Side-chain changes in an antibody against a DUF6221 family protein

The target is a DUF6221 family protein from Micromonospora tulbaghiae: MTDERVLWLEKQLDATEQLAQAYLNRREREGTDRETWAYKLLVAEVDVKRRVLARHAPEDHFLHGTICTWCSTPQTGAYQSWPCPDIRDSASPYAGEPGYREQWRPAEVEAAG

The starting antibody Fv is: VH: QVQLVQSGAEVKKPGSSVKVSCKASGGTFRRLEISWVRQAPGQGLEWMGWIRPIKSTTNYAQKFQGRVIITADESSNTAYMELNSLKSEDTAVYYCAKISYIRDDSEPRSSTPVLDIWGQGTMVTVSS VL: DIVLTQTPLSLPVSLGDQASISCRSSQSLLYSNGNNLLHWYLQKPGQSPKLLIYKGSNRYSGVPDRFSGSGSGTDFTLKISRVEAEDLGVYFCSQIDEYERYTFGAGTKLELK

Here is the predicted structure of the unmutated complex.
């Protein structure tokens, strides 16, 4: 059964790409180079997040619940629960959308000095 | 249906290394997850380590850390176990075993890893 | 490392006897998900080990119902209700821990009197 949380994030990514692509299709008639570049970049950034979601997909572990296997290190017992920080970051632009889970909000990053 | 076929017996001198291969056949693997277990003559089973395909992640038993290197070639469905600095007490049959995940009827998403398919074993003899 | 202690180390039987083999763990194998991660293997003479029982009491596919596993936590038992010739060999208990590391018991040799 596909994880509902993964499906939700995929829908957000698809919607973002569809918006960008609609602009690019309209661009054939009106065109500005800077706006075209910006929407092409947005499509490319959606593709990046799709690769992140694929690499960091959830797995059900026999002892540790739903984990991010990519981020986990069994040798030391350091298991990362899913959603991992990379997934939480990838989902954070959609924090205002229906279905966003508040516990996904990224932890505050401490200032590194 | 899946079979693990290991490389042939080896005779080695102390201080040398051995590399045993384990080829999976008879099915389509999306992931090659292999554990290595050895058995000295007349003795029990001793787990050495495993490899799984994600990041080529390995986990080694402490006794073998630093002497064992487990690798895999996913394009050929073959795993390898290399044991270095051989001593006479390393004389054993070396098995590869496939890590498989069994689902319970009552918890179809929950699965348990087991060693369900074993290779035929590779005798490695270390003598001067 | 988790130590598994099997008793007896040798179990002479006659065909048709009941047999009982014990495995004791140095720490509980009952995890918070309710599973006992204790497995049983049989190694017949000249053969590779074969899985018999997983999670303490579940028979693996193709294993006859004369084999049964019981126990929980630190104490586990494998029983054979009527020993047959093909049951002779060495029985090993095995565990996998939260670091995904394995250990085996020393084995119990089931042999004819």

The site combines a target loop containing His61, Phe62 and Leu63 with a partly helical stretch from Thr69 to Tyr79. Heavy-chain CDR-H2 meets target Trp70, Pro74 and Gln75. CDR-H3 and CDR-L1 approach the loop, and CDR-L3 spans both regions. Numbering is sequential along each chain.

All structures and binding outcomes here are predictions from modelled interfaces, not measurements. Each candidate is built on and compared with the baseline, the best design so far.

1. Heavy-chain Lys55Leu, in CDR-H2, is predicted to bind more weakly. Lysine lies against target Trp70 and hydrogen-bonds to its backbone, while the leucine candidate has no reliable pose. Leucine cannot donate a side-chain hydrogen bond, which may explain the loss.

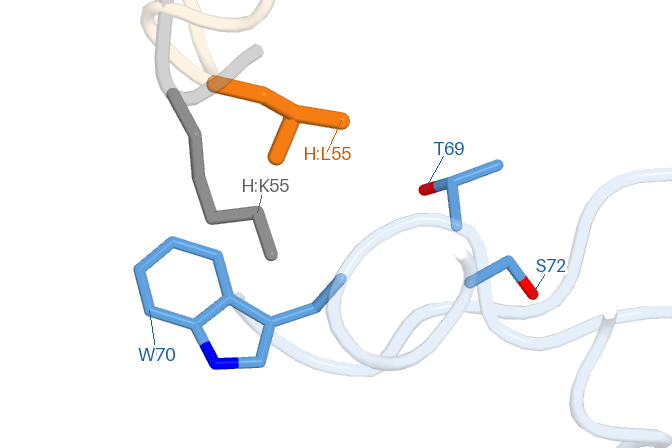
Heavy-chain Lys55Leu near target Thr69, Trp70 and Ser72, with the old side chain gray, the new one orange and target residues blue. Throughout, dashed lines are the polar contacts of just the one model drawn; only those that persist from model to model count as bonds in the text.

2. Heavy-chain Ser111Leu (CDR-H3) with light-chain Tyr31Leu (CDR-L1) gives a poorer predicted binder. Position 111 only grazes the target loop with either side chain. Leu31 keeps tyrosine's contact with target Leu63, but light-chain Leu37 loses its own. Looser packing there could contribute, though neither mutation can be blamed separately.

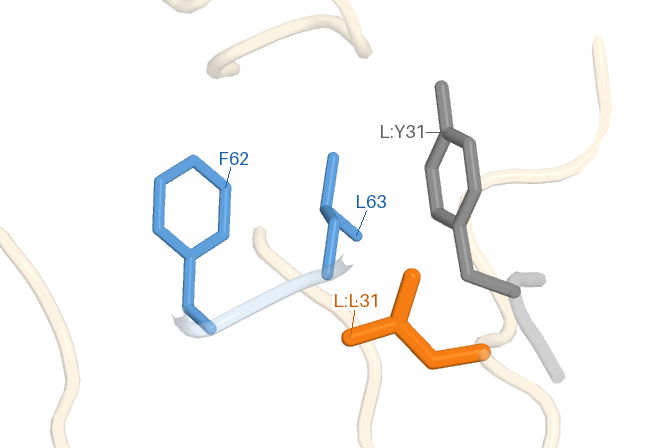
Light-chain Tyr31Leu beside target Phe62 and Leu63.

3. With heavy-chain Ile54Phe and Thr57Glu, both in CDR-H2, the modelled interaction gets stronger. The old residues hardly reach the target, whereas Phe54 rests against target Trp70 and Glu57 against Gln75. Heavy-chain Lys55 adds hydrogen bonds to the target backbone at Thr69 and Ser72, although CDR-L3 loses contacts with target His61 and His64. The longer side chains seem to seat CDR-H2 more closely, and both enter the baseline.

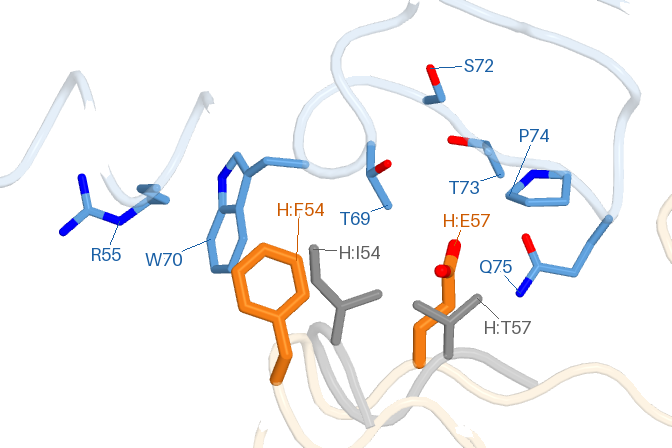
Heavy-chain Ile54Phe and Thr57Glu with target residues including Trp70 and Gln75.

4. Light-chain Tyr99Asn, in CDR-L3, is disfavored by the calculation. The ring covers target Thr76 and Gly77, while asparagine instead hydrogen-bonds to the backbone of Pro74. Contacts shift elsewhere too: CDR-L3 regains the two histidines, and target Gln75 exchanges heavy-chain Glu57 and Thr58 for the backbone of heavy-chain Tyr60. The new bonds apparently do not repay the lost packing.

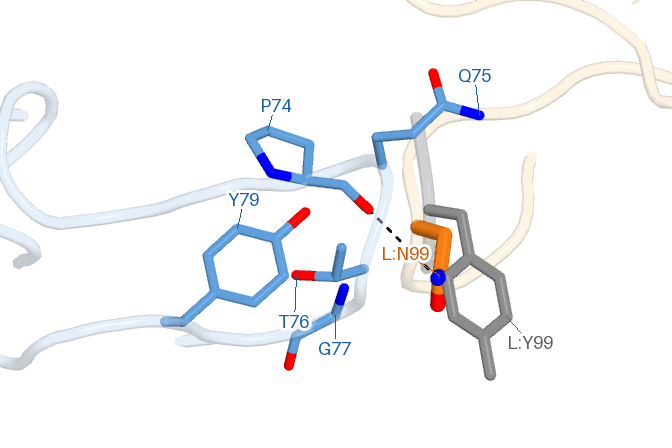
Light-chain Tyr99Asn near target Pro74, Thr76 and Gly77.

5. Heavy-chain Arg109Gln, in CDR-H3, leaves predicted binding about the same. Arginine forms a salt bridge with target Glu4 but also sits near the like-charged Arg5, and glutamine makes no lasting contact. Losing an attraction and a repulsion together may cancel out. Arg109 stays.

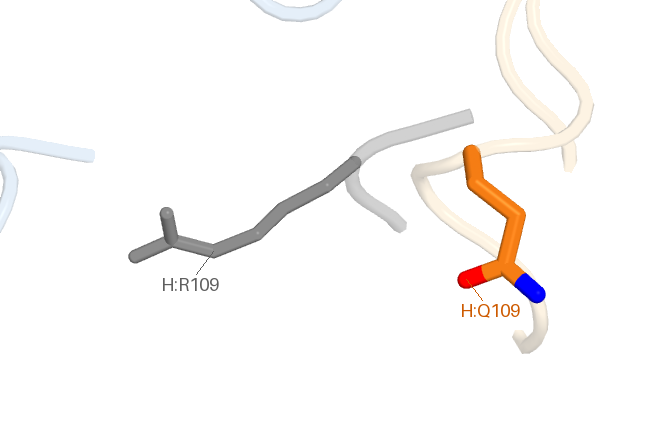
Heavy-chain Arg109Gln, with the old binder laid onto the new pose and no target residue close enough to draw.

6. Heavy-chain Ser111Asn is a better predicted binder. Serine already hydrogen-bonds to the backbone of target Asp60 in this baseline. Asparagine keeps such a bond and adds one between the two main chains, which plausibly steadies CDR-H3 against the loop. Asn111 is carried forward.

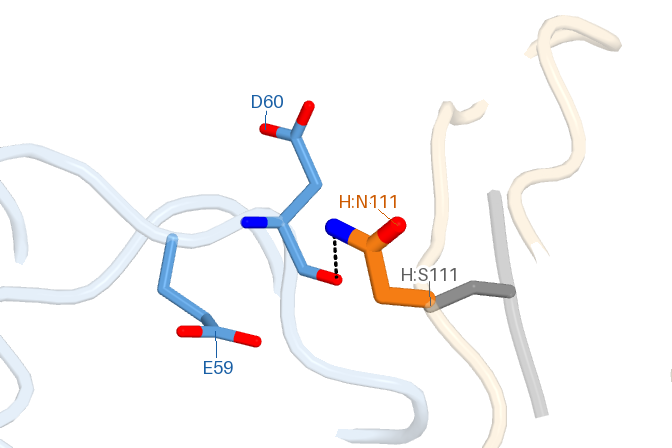
Heavy-chain Ser111Asn beside target Glu59 and Asp60.

7. Light-chain Asp97Phe, in CDR-L3, is predicted to bind far more weakly. Aspartate only brushes target Phe62 and Leu63, and the phenylalanine candidate cannot be placed with confidence. So little contact does not explain so large a loss. Perhaps the ring crowds the interface, or aspartate helps shape its own loop.

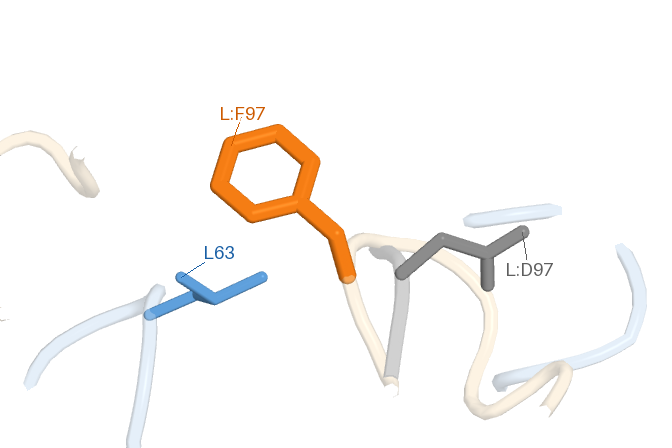
Light-chain Asp97Phe near target Leu63, with the variant laid onto the earlier design's pose.

8. For heavy-chain Asn111Ile, the calculation shows no clear preference. The hydrogen bonds to target Asp60 give way to packing against Asp60, His61 and Phe62. Nonpolar contact seems able to replace polar bonding here, but without a gain the baseline keeps asparagine.

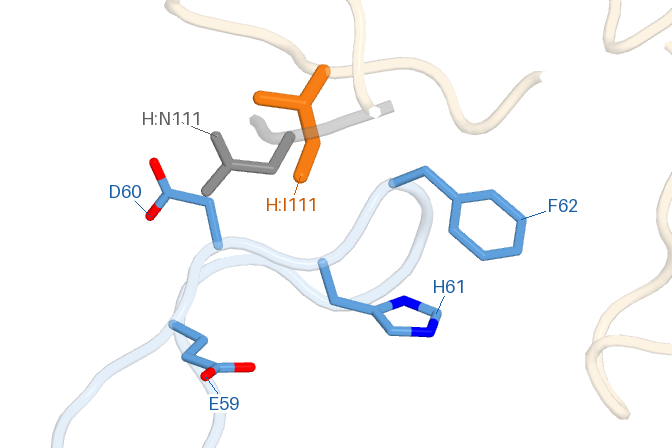
Heavy-chain Asn111Ile against target Asp60, His61 and Phe62.

9. Heavy-chain Thr58His and Asn59Ala, in CDR-H2, together make little difference to predicted binding. Position 58 bonds to target Gln75 through its backbone, which histidine can do as well as threonine. Alanine gives up most of asparagine's contact with Gln75, while heavy-chain Arg30 gains a salt bridge to target Glu59, possibly compensating. Neither mutation is kept.

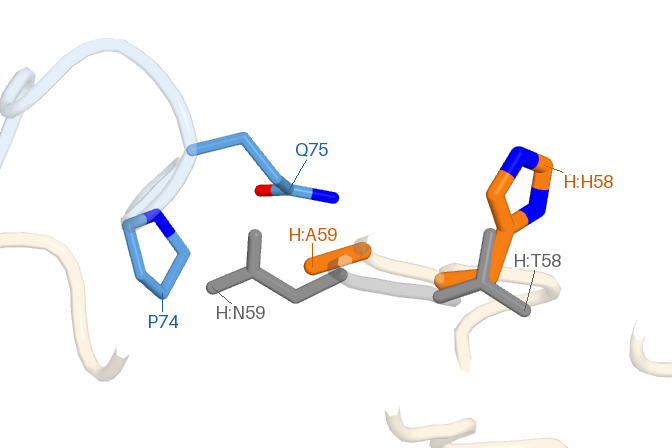
Heavy-chain Thr58His and Asn59Ala near target Pro74 and Gln75.

10. Light-chain Asn33Leu (CDR-L1), Glu98Thr and Tyr99Gly (CDR-L3) make a much poorer predicted binder. In the baseline, Asn33 hydrogen-bonds to the backbone of target Phe62, the main chain of Glu98 bonds to Tyr79, and Tyr99 covers Thr76 and Gly77. The candidate has no dependable pose. Removing the ring fits the result of candidate 4, but the three effects cannot be separated.

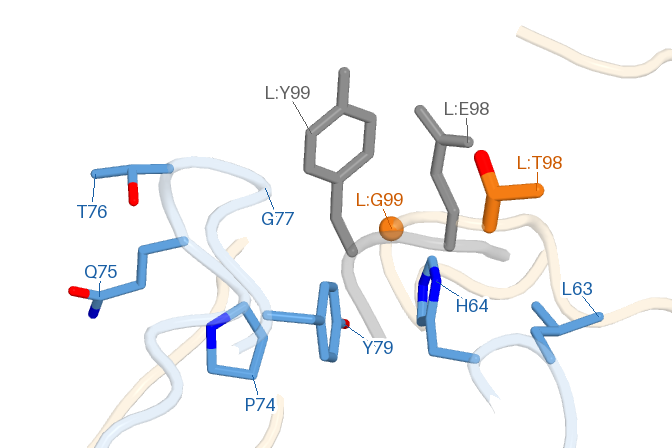
Light-chain Glu98Thr and Tyr99Gly near target Thr76, Gly77 and Tyr79.

11. With light-chain Tyr31Val, the modelled interaction is essentially unchanged in strength. Valine still packs against target Leu63, suggesting that an aromatic ring is optional. Light-chain Asn33 loses its bond to target Phe62, while heavy-chain Asn111 gains one to target Glu59. The baseline retains tyrosine.

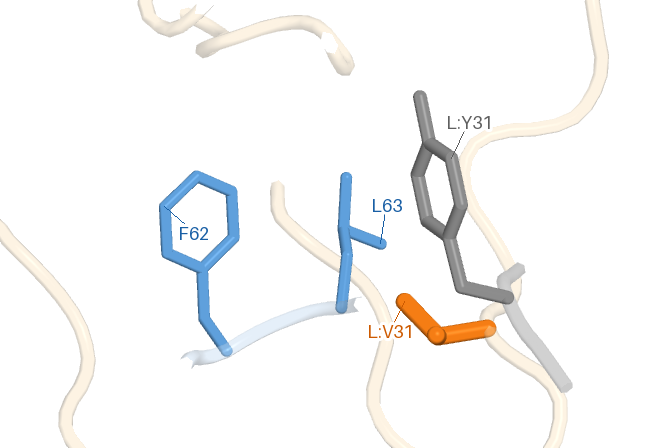
Light-chain Tyr31Val beside target Phe62 and Leu63.

12. The calculation disfavors heavy-chain Glu57Asn with Asn111His. Glutamate packs against and hydrogen-bonds to target Gln75, but the shorter asparagine makes no stable contact. His111 leans on target Asp60 without the earlier hydrogen bonds, and heavy-chain Lys55 loses its bonds to target Thr69 and Ser72. Either loop's losses could be responsible.

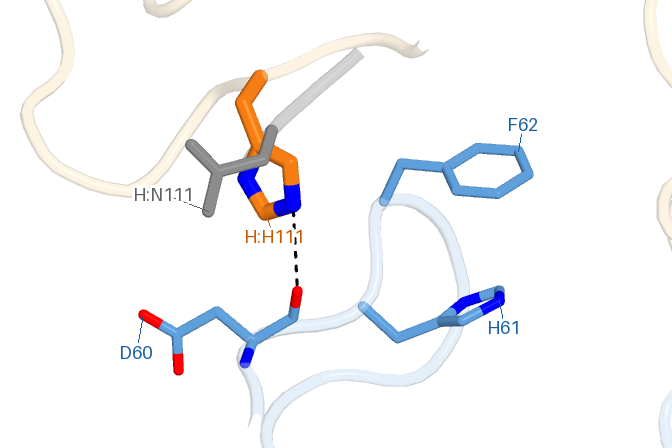
Heavy-chain Asn111His near target Asp60, His61 and Phe62, with the old binder laid onto the new pose.

13. Light-chain Arg101Tyr, in CDR-L3, weakens the modelled interaction. Arginine just reaches target Gln75, and tyrosine holds no consistent contact. That small difference leaves the result largely unexplained, although arginine's charge or flexibility may matter.

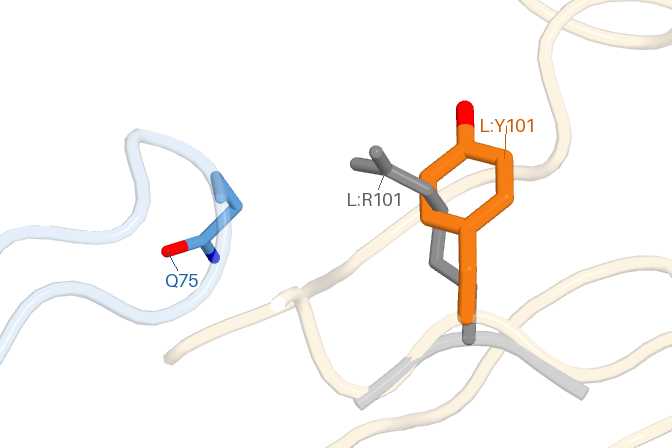
Light-chain Arg101Tyr near target Gln75.

14. Heavy-chain Thr112Tyr, in CDR-H3, is predicted to bind about as tightly as the baseline. Tyrosine packs against target Phe62, which threonine only skims, and heavy-chain Phe54 gains contact with target Thr69. Phe62 already has several partners, so another may add little. The mutation is dropped.

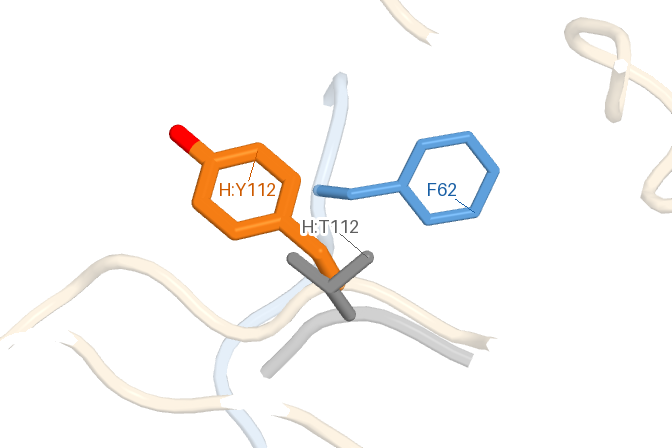
Heavy-chain Thr112Tyr against target Phe62.

15. Heavy-chain Phe54Arg, Arg109Lys and Asn111Arg are together predicted to bind more weakly. Arg54 trades packing on target Trp70 for a salt bridge with Glu59. Arg109, which in this baseline pairs with target Asp3 and Asp60 near Arg5, becomes a lysine that scarcely touches Asp60. Arg111 still bonds to the Asp60 backbone but lacks the bond between main chains. The new charge pair, and added contact between heavy-chain Glu57 and target Pro74, seem insufficient to offset these losses.

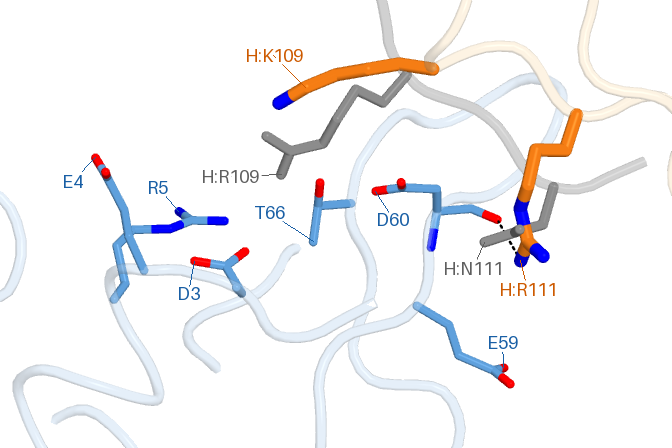
Heavy-chain Arg109Lys and Asn111Arg near target Asp3, Arg5, Glu59 and Asp60.

16. Heavy-chain Tyr101Lys, Arg109Lys and Ser110Asn, all in CDR-H3, are together predicted to bind more tightly. Tyr101 has no lasting contact, whereas Lys101 forms a salt bridge with target Glu59. Lys109 stays against target Asp60, shedding both arginine's salt bridges and its closeness to Arg5. Position 110 remains at the fringe of target Asp60, His61 and Phe62. The new salt bridge, made without sacrificing packing, is a plausible cause, though it is not tested alone. All three join the baseline.

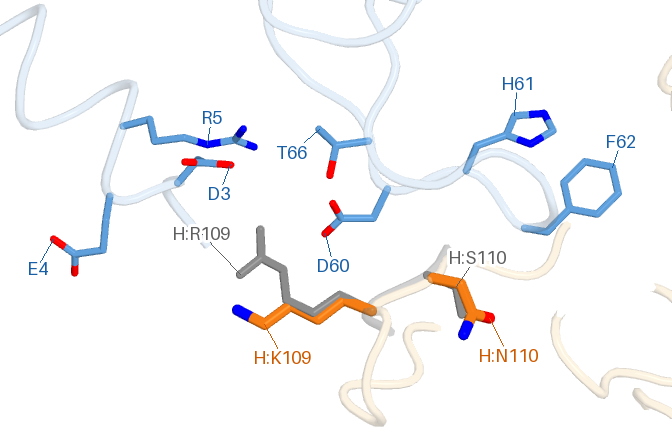
Heavy-chain Arg109Lys and Ser110Asn near target Arg5, Asp60, His61 and Phe62.

17. Heavy-chain Phe54Tyr is neither favored nor disfavored by the calculation. Both rings lie against target Trp70, and tyrosine replaces packing on target Thr69 with a hydrogen bond. The exchange appears even, so phenylalanine stays.

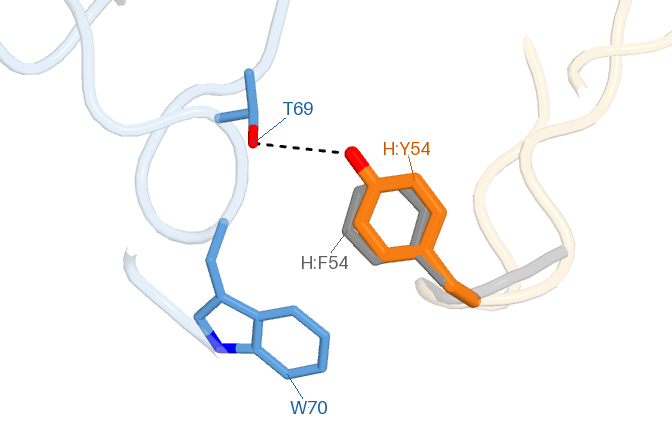
Heavy-chain Phe54Tyr beside target Thr69 and Trp70.

The best design overall is candidate 16: VH: QVQLVQSGAEVKKPGSSVKVSCKASGGTFRRLEISWVRQAPGQGLEWMGWIRPFKSETNYAQKFQGRVIITADESSNTAYMELNSLKSEDTAVYYCAKISKIRDDSEPKNNTPVLDIWGQGTMVTVSS VL: DIVLTQTPLSLPVSLGDQASISCRSSQSLLYSNGNNLLHWYLQKPGQSPKLLIYKGSNRYSGVPDRFSGSGSGTDFTLKISRVEAEDLGVYFCSQIDEYERYTFGAGTKLELK

It carries heavy-chain Ile54Phe, Thr57Glu, Tyr101Lys, Arg109Lys, Ser110Asn and Ser111Asn, with the light chain unchanged. It is a far better predicted binder than the starting antibody, and its interface is modelled with moderate confidence.

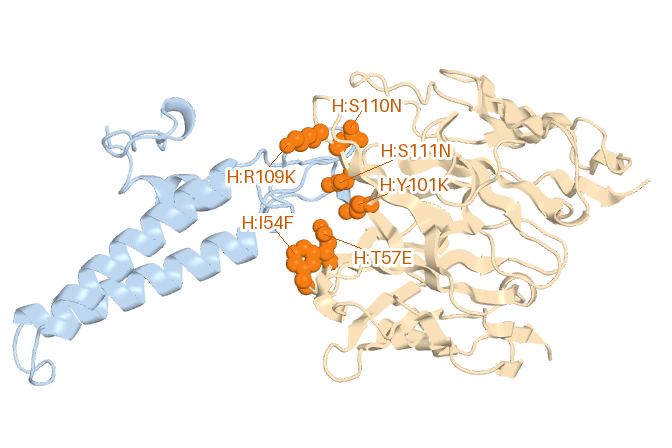
The final complex, with the target pale blue, the binder pale orange and side chains that differ from the start shown as orange spheres.

Around target Thr69, Trp70 and Ser72, the predictions favor an aromatic ring at heavy-chain position 54 and a lysine at 55 that bonds to the target backbone. Glutamate at heavy-chain 57 reaches target Gln75. For the acidic pair Glu59 and Asp60, they favor a positively charged CDR-H3, where heavy-chain Lys101 and Arg103 supply the final salt bridges. Heavy-chain 111 does comparably well with asparagine's hydrogen bonds or isoleucine's packing.

Target Phe62 and Leu63 sit against nonpolar side chains: heavy-chain Pro113 and light-chain Leu37, Ile96 and Tyr31, the last replaceable by valine. Light-chain Glu100 hydrogen-bonds to target His61 and Tyr79 in the final model. The predictions favor keeping light-chain Tyr99 over target Thr76 and Gly77. They argue against leucine at heavy-chain 55, against giving up established ring packing for a polar contact, and against placing aromatic rings at light-chain 97 or 101, however little those positions seem to touch the target.